Interviewer: The target is a DUF1330 domain-containing protein from a Poribacteria bacterium: MIAKAQQENAPKYTILVFAKLHLTPTGDPEVAEKLMKEKLLSAAKGIEGLKITALKRMQLPGPGAPANTNQPDFVMMAELTDETVFAKLLTATPAALKEYGEGMKAQAGAPQFELYQILGASTE

The starting design is a 76-residue minibinder: MKMTKEEILEALEELKKLVKEKGKPEDVKEVVDVLKKYWSDYSNQLDDLEVLYQNPNNVRFVIPIAEALIEVVEEE

The two are predicted to dock like this:
């Protein structure tokens, strides 16, 4: 008999990817938020070894505010079990990701990627 | 004007080779620009690949993207 309950623990994520986004001066935060919630998160659903969390800056600058802060307005935070998983997202649902990519480019331009190895979490 | 399936695969294999050999980001960009112009359906994925490859030490993240694109083309 196999201890199947032990096999239902969450995947072990080892890599964290941030895609950091800064709204352009004409970018609409409600459009950007909707793209992340409706296109990005749904495209990522069901991909093994991938967990995406969409983040919005709590205090977005108003229209025409200076762009001198380094804090991004939105972040895609992706937890991956290995380096091959990100490619699965990019090719799994090309229509939804094309709509997300084109829409988000209009609101915030190209993302800035930051890659990290996960060292652990305190809740483990 | 579009690339044939075989031309796309040749470009993607060249892209993969350049990345594996830690080729200059400028050379990778040249291949990406050709693919984006004549095989535009995956322009965003190609942009992501190029942005990641601004650091050639990201080979282990970039190669799977190129391989996934090859698989997409082979399935069409």

How does it sit?

Designer: All structures and binding changes here are computed, with nothing measured in the lab. The binder's third and fourth helices lie across a largely hydrophobic face. Binder D48, V51 and L52 meet target F113, F61 touches target I15, E83 and L115, and Q45 hydrogen-bonds to the backbone of target L90. Binder D41 and D47 form salt bridges with target K98 and K105. Each step is compared with the template, the best design so far.

Interviewer: What does I65→L/A68→P do?

Designer: Predicted affinity falls sharply. In helix 4, I65 packs against target A87 and L90, and A68 against T91, but the variant has no reliable pose. Proline may disrupt the helix, though the two substitutions can't be separated.

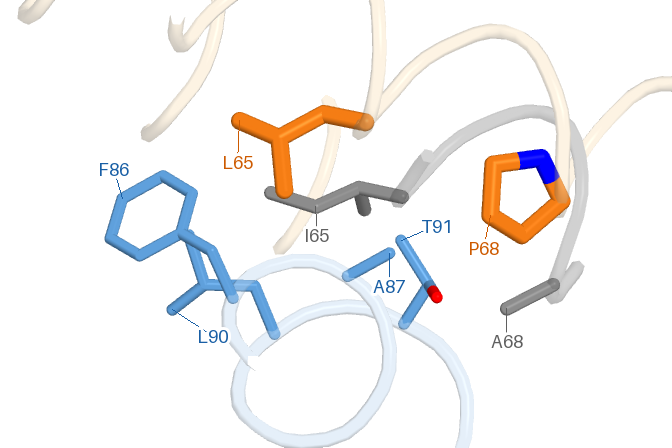
I65→L/A68→P near target A87, L90 and T91, with old side chains gray, new ones orange and target residues blue. Here and below, any dashes link polar atoms that lie close in one sampled model; a bond that most other predictions lack is treated as absent in the text.

Interviewer: And N44→F, in helix 3?

Designer: Predicted affinity rises, and this becomes the template. Asparagine touches only target G101, while phenylalanine also reaches L90, L97 and Y100. Covering that hydrophobic patch apparently outweighs losing the salt bridge from binder D47 to target K105.

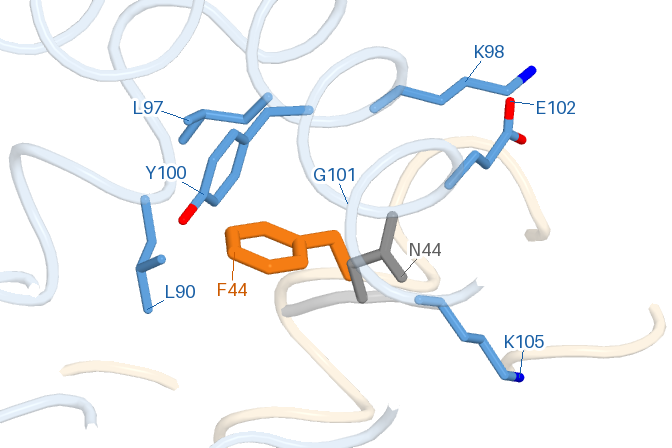
N44→F among target L90, L97, Y100 and G101.

Interviewer: What about D48→W, a turn further along?

Designer: It lowers predicted affinity. Aspartate touches target F113, and tryptophan adds V17, M76 and F86, but binder L52 loses its contact with F113. The bulky ring may reach further at its neighbor's expense.

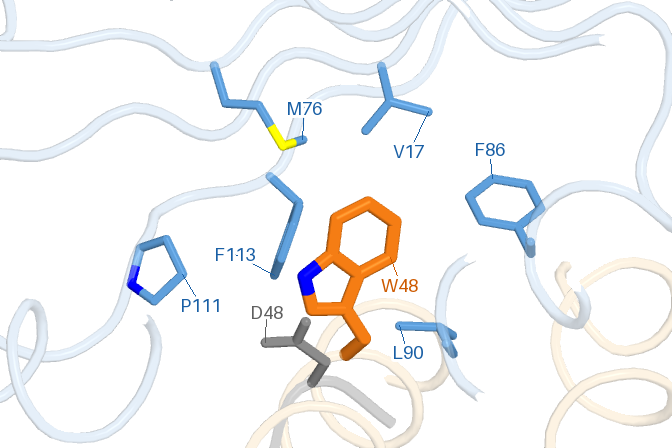
D48→W with target V17, M76, F86 and F113.

Interviewer: And D48→A?

Designer: Predicted affinity falls here too. Alanine keeps the contact with target F113 and gains nothing, so simply removing the charge seems insufficient.

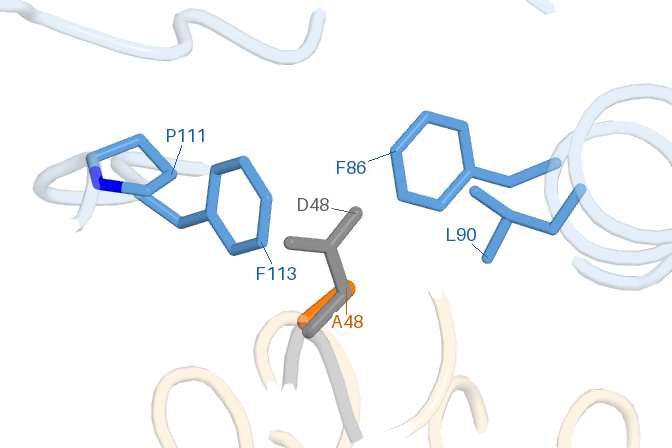
D48→A beside target F113.

Interviewer: How does Y42→N/L52→F fare?

Designer: There is a large fall in predicted affinity. The loop residue at 42 lets go of target P94, and position 52 trades F86 and F113 for L115. Despite some new contacts, binder F44 loses target L90 and Y100, and Q45 loses its hydrogen bond, suggesting that helix 3 sits less snugly.

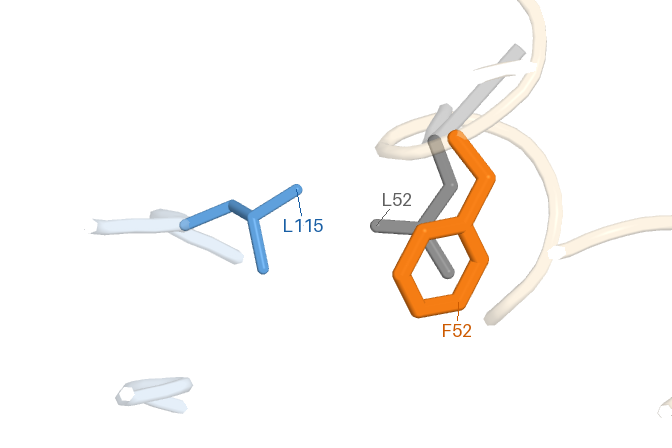
L52→F near target L115, with the old binder laid onto the new pose.

Interviewer: What happens with D41→E/F61→I/P64→F?

Designer: Predicted affinity goes down. The longer glutamate only grazes target K98, where aspartate makes a salt bridge. In helix 4, I61 keeps target L115 and gains F86 but gives up I15 and E83. F64 adds E83 to its T84 contact, while binder I65 loses target A87. Any of these changes could contribute.

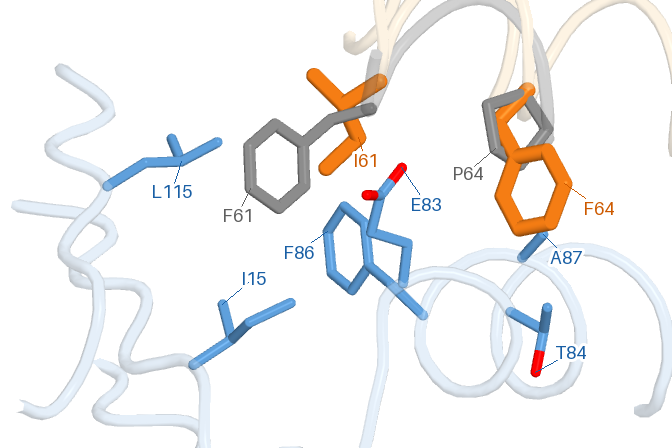
F61→I/P64→F around target I15, E83, T84, F86 and L115.

Interviewer: And P64→Y/L69→Y?

Designer: Predicted affinity drops steeply, and the model finds no dependable placement. In the template, P64 rests on target T84 and L69 just brushes T91. Two tyrosines may be too bulky for this side of helix 4.

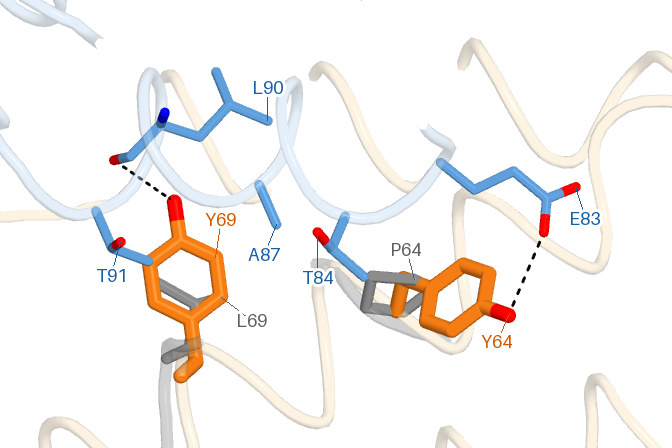
P64→Y/L69→Y near target T84 and T91.

Interviewer: What comes of F44→H/D48→P?

Designer: A large loss of predicted affinity, with no trustworthy pose. Histidine is more polar than the ring that covers target L90, L97 and Y100. Proline, replacing the aspartate beside target F113, could bend helix 3.

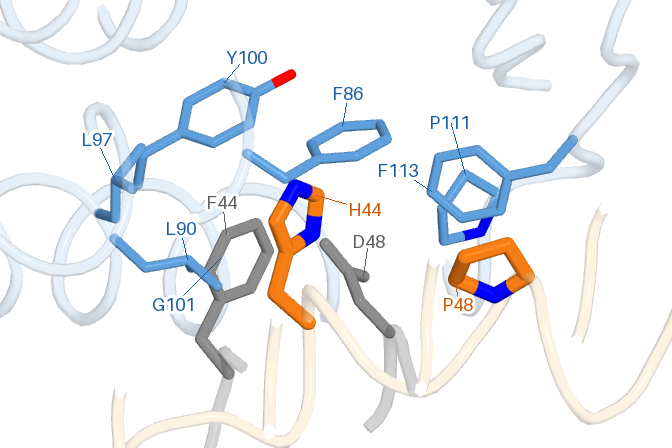
F44→H/D48→P facing target L90, L97, Y100 and F113.

Interviewer: How about Y42→E/N58→I, both in loops?

Designer: Predicted affinity plunges. Y42 normally packs on target P94 and N58 on L115, and the variant's placement is uncertain. Both replacements tried at 42 remove a ring that suits packing against proline, but each comes with another substitution.

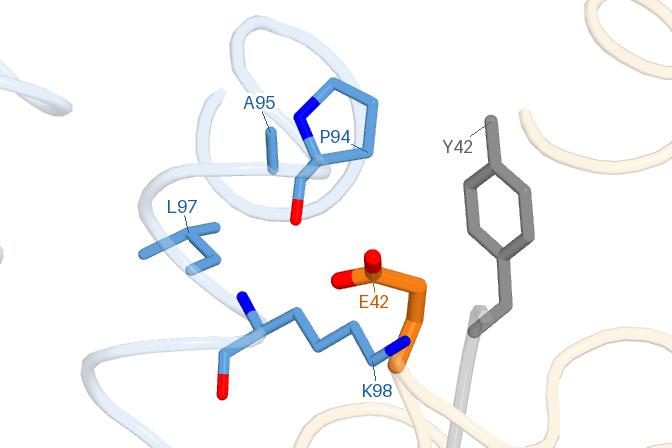
Y42→E near target P94, with the variant laid onto the earlier design's pose.

Interviewer: What does D48→F/V51→G give?

Designer: Predicted affinity rises sharply, making this the template. Where aspartate touches only target F113, F48 packs against M76, F86, L90 and F113. Glycine gives up most of valine's contact with F113, and binder I65 gains target F86. Phenylalanine may fill a hollow that alanine leaves empty and tryptophan crowds. Glycine might also make room for it, so the credit belongs to the pair.

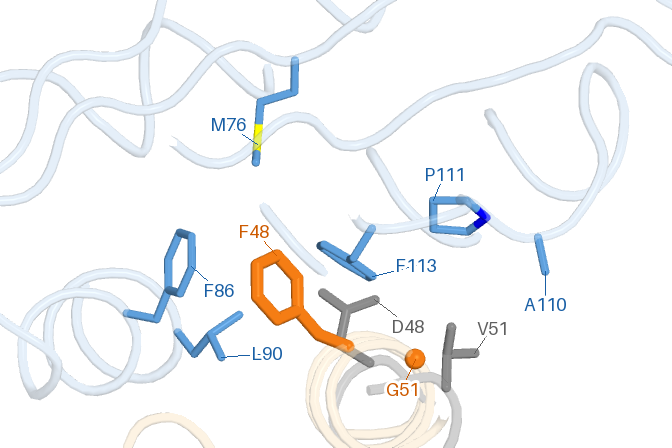
D48→F/V51→G against target M76, F86, L90 and F113.

Interviewer: And K24→S/S43→E/V59→R?

Designer: Predicted affinity climbs, and all three substitutions join the template. Serine 43 has no lasting target contact, whereas glutamate forms a salt bridge from helix 3 to target K105. Positions 24 and 59 make no steady contact before or after. The bridge is a plausible cause, though it isn't isolated.

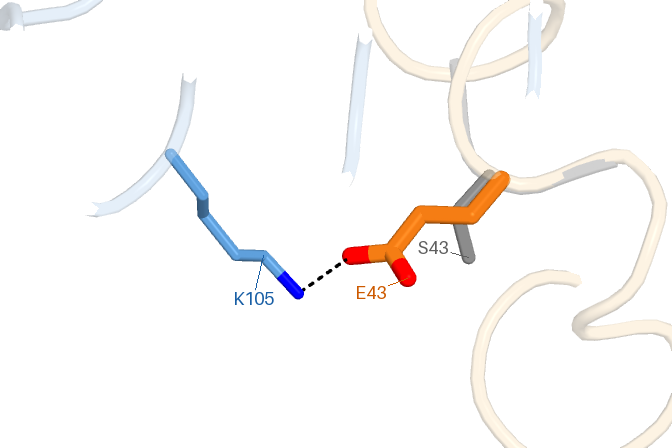
S43→E with target K105.

Interviewer: What about K16→L/V19→I, in helix 1?

Designer: Predicted affinity is essentially unchanged, so the template stays. Neither position engages the target with either side chain.

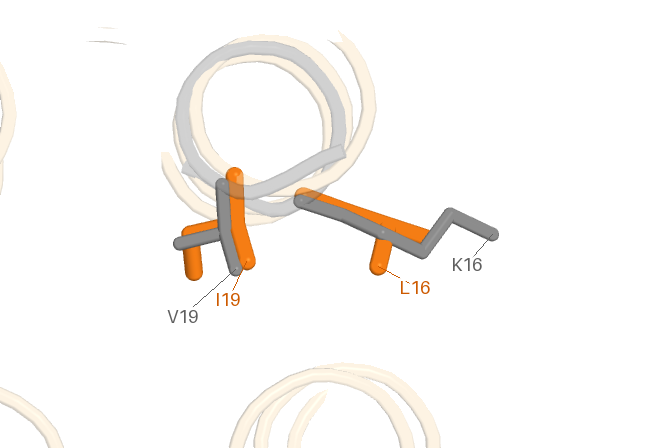
K16→L/V19→I, with no target residue close enough to draw.

Interviewer: And L9→V/K22→P?

Designer: Predicted affinity falls a long way. Neither position, in helix 1 and the following loop, has a steady target contact, yet the interface shifts. Binder L52 loses target F113, and binder F61 swaps target I15 and L80 for F86.

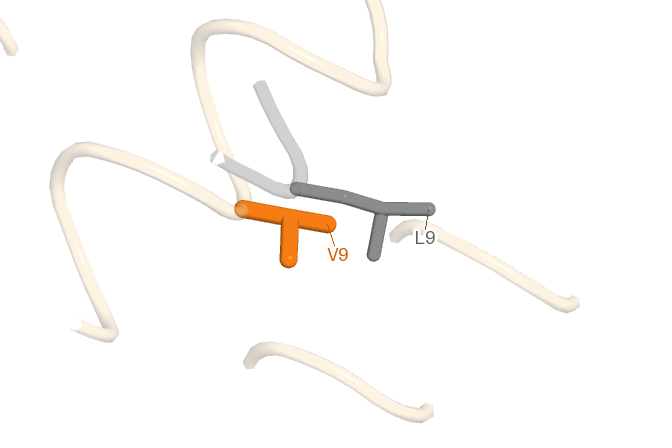
L9→V from this pair, with no target residue within drawing range.

Interviewer: What does L9→V do alone?

Designer: It also brings a sharp fall in predicted affinity. Binder L52 and F61 lose the same contacts, so the proline isn't needed for the damage. Direct contacts at position 9 can't explain this. Valine is shorter and less suited to helices, and may weaken the packing that positions the binding helices.

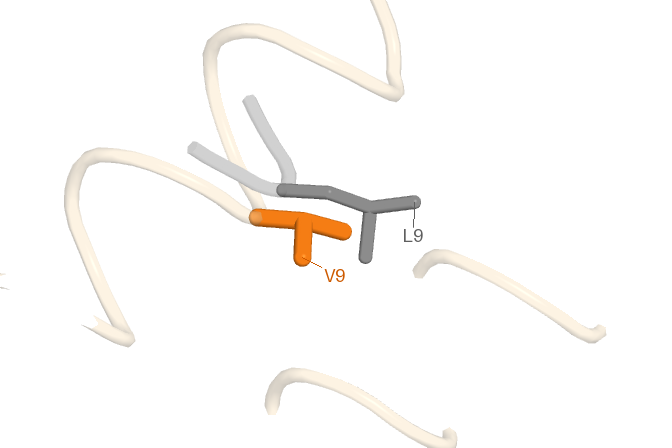
L9→V alone, with no target residue near enough to show.

Interviewer: How does N58→H/P64→A turn out?

Designer: Predicted affinity is much lower. Histidine keeps asparagine's contact with target L115, but alanine leaves T84 and only skims E83 and A87. Binder I65 also loses target F86 and A87, which suggests helix 4 is less well seated.

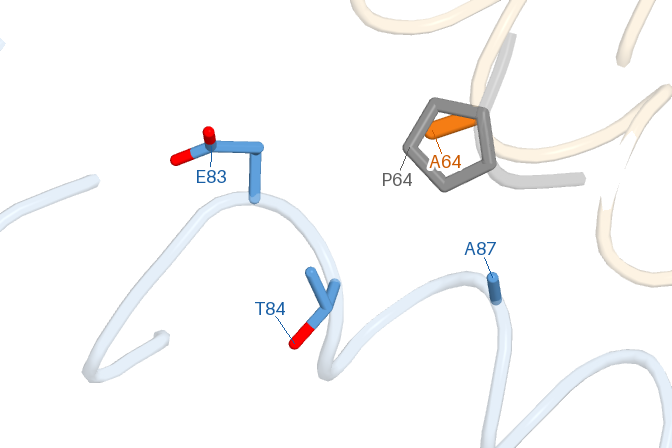
P64→A near target E83, T84 and A87.

Interviewer: And E74→K?

Designer: Predicted affinity holds about level, and the template is kept. This position near the end of helix 4 has no steady target contact with either charge.

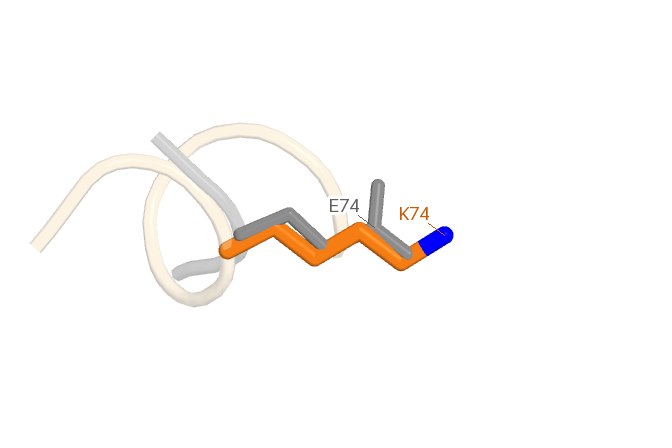
E74→K, with no target residue close enough to draw.

Interviewer: What follows from Q45→V/L52→N?

Designer: A steep fall in predicted affinity. Valine still touches target L90, but its side chain cannot make glutamine's hydrogen bond to the backbone. Polar N52 leaves target F113 and scarcely reaches L115. Binder F61, I65 and V72 also lose target L80, F86 and T91 respectively, so both helices seem to loosen.

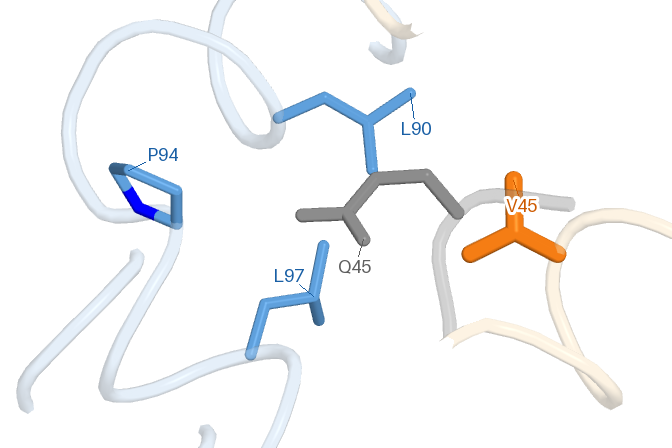
Q45→V beside target L90, P94 and L97.

Interviewer: And P25→V/E43→A/L52→I?

Designer: Predicted affinity falls heavily. Position 25, in helix 2, makes no steady contact either way. Alanine removes the salt bridge to target K105, and isoleucine at 52 moves from F113 to L115. Binder F61 loses target I15 and L80, and binder P64 loses target T84. All three replacements at 52 drift toward L115, hinting that leucine's shape matters, although none is tested alone.

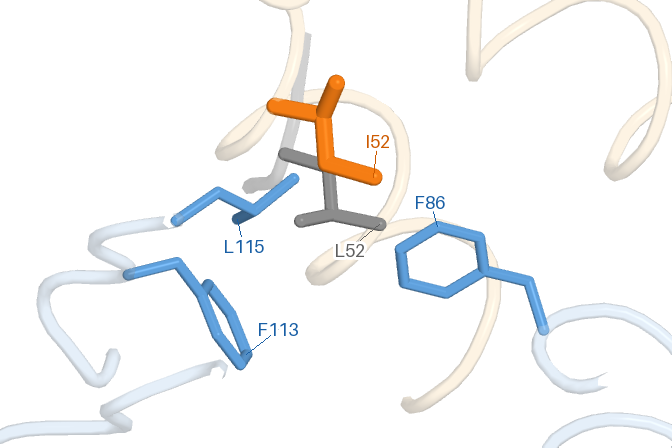
L52→I near target F86, F113 and L115.

Interviewer: Which design is best overall?

Designer: The one carrying K24→S/S43→E/N44→F/D48→F/V51→G/V59→R. Its predicted affinity is far above the starting design's, and its interface is modelled with confidence.

Its sequence is: MKMTKEEILEALEELKKLVKEKGSPEDVKEVVDVLKKYWSDYEFQLDFLEGLYQNPNNRRFVIPIAEALIEVVEEE

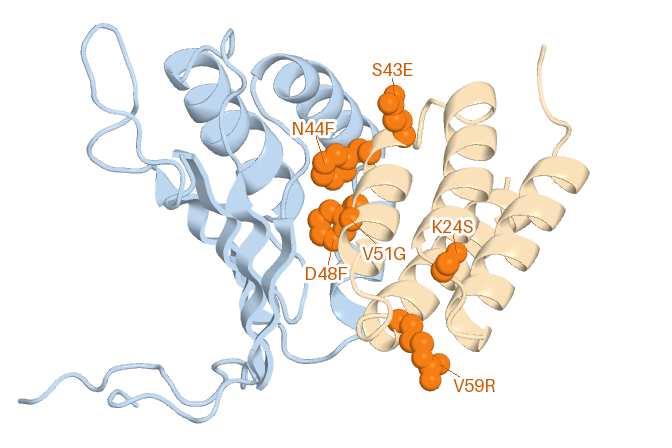
The final complex, with the target pale blue, the binder pale orange and side chains that differ from the start as orange spheres.

Interviewer: So what does this target want from a binder?

Designer: The predictions favor two phenylalanines on helix 3. Binder F44 covers target L90, L97, Y100 and G101, and F48, paired with glycine at 51, packs on target M76, F86, L90 and F113. Around them, they favor keeping leucine at 52 against target F113 and a ring at 42 against target P94. On helix 4, the best design keeps aromatic F61 over target I15, L80 and L115, compact P64 on T84, and aliphatic I65 on F86, A87 and L90.

The favored polar contacts are binder Q45 to the backbone of target L90, and acidic D41 and E43 to target K98 and K105. Much of this rests on combined substitutions, so individual contributions remain uncertain. The predictions argue against tryptophan or alanine at 48 with V51 in place, new prolines within the binding helices, and shortening binder L9 to valine, even though it lies away from the interface.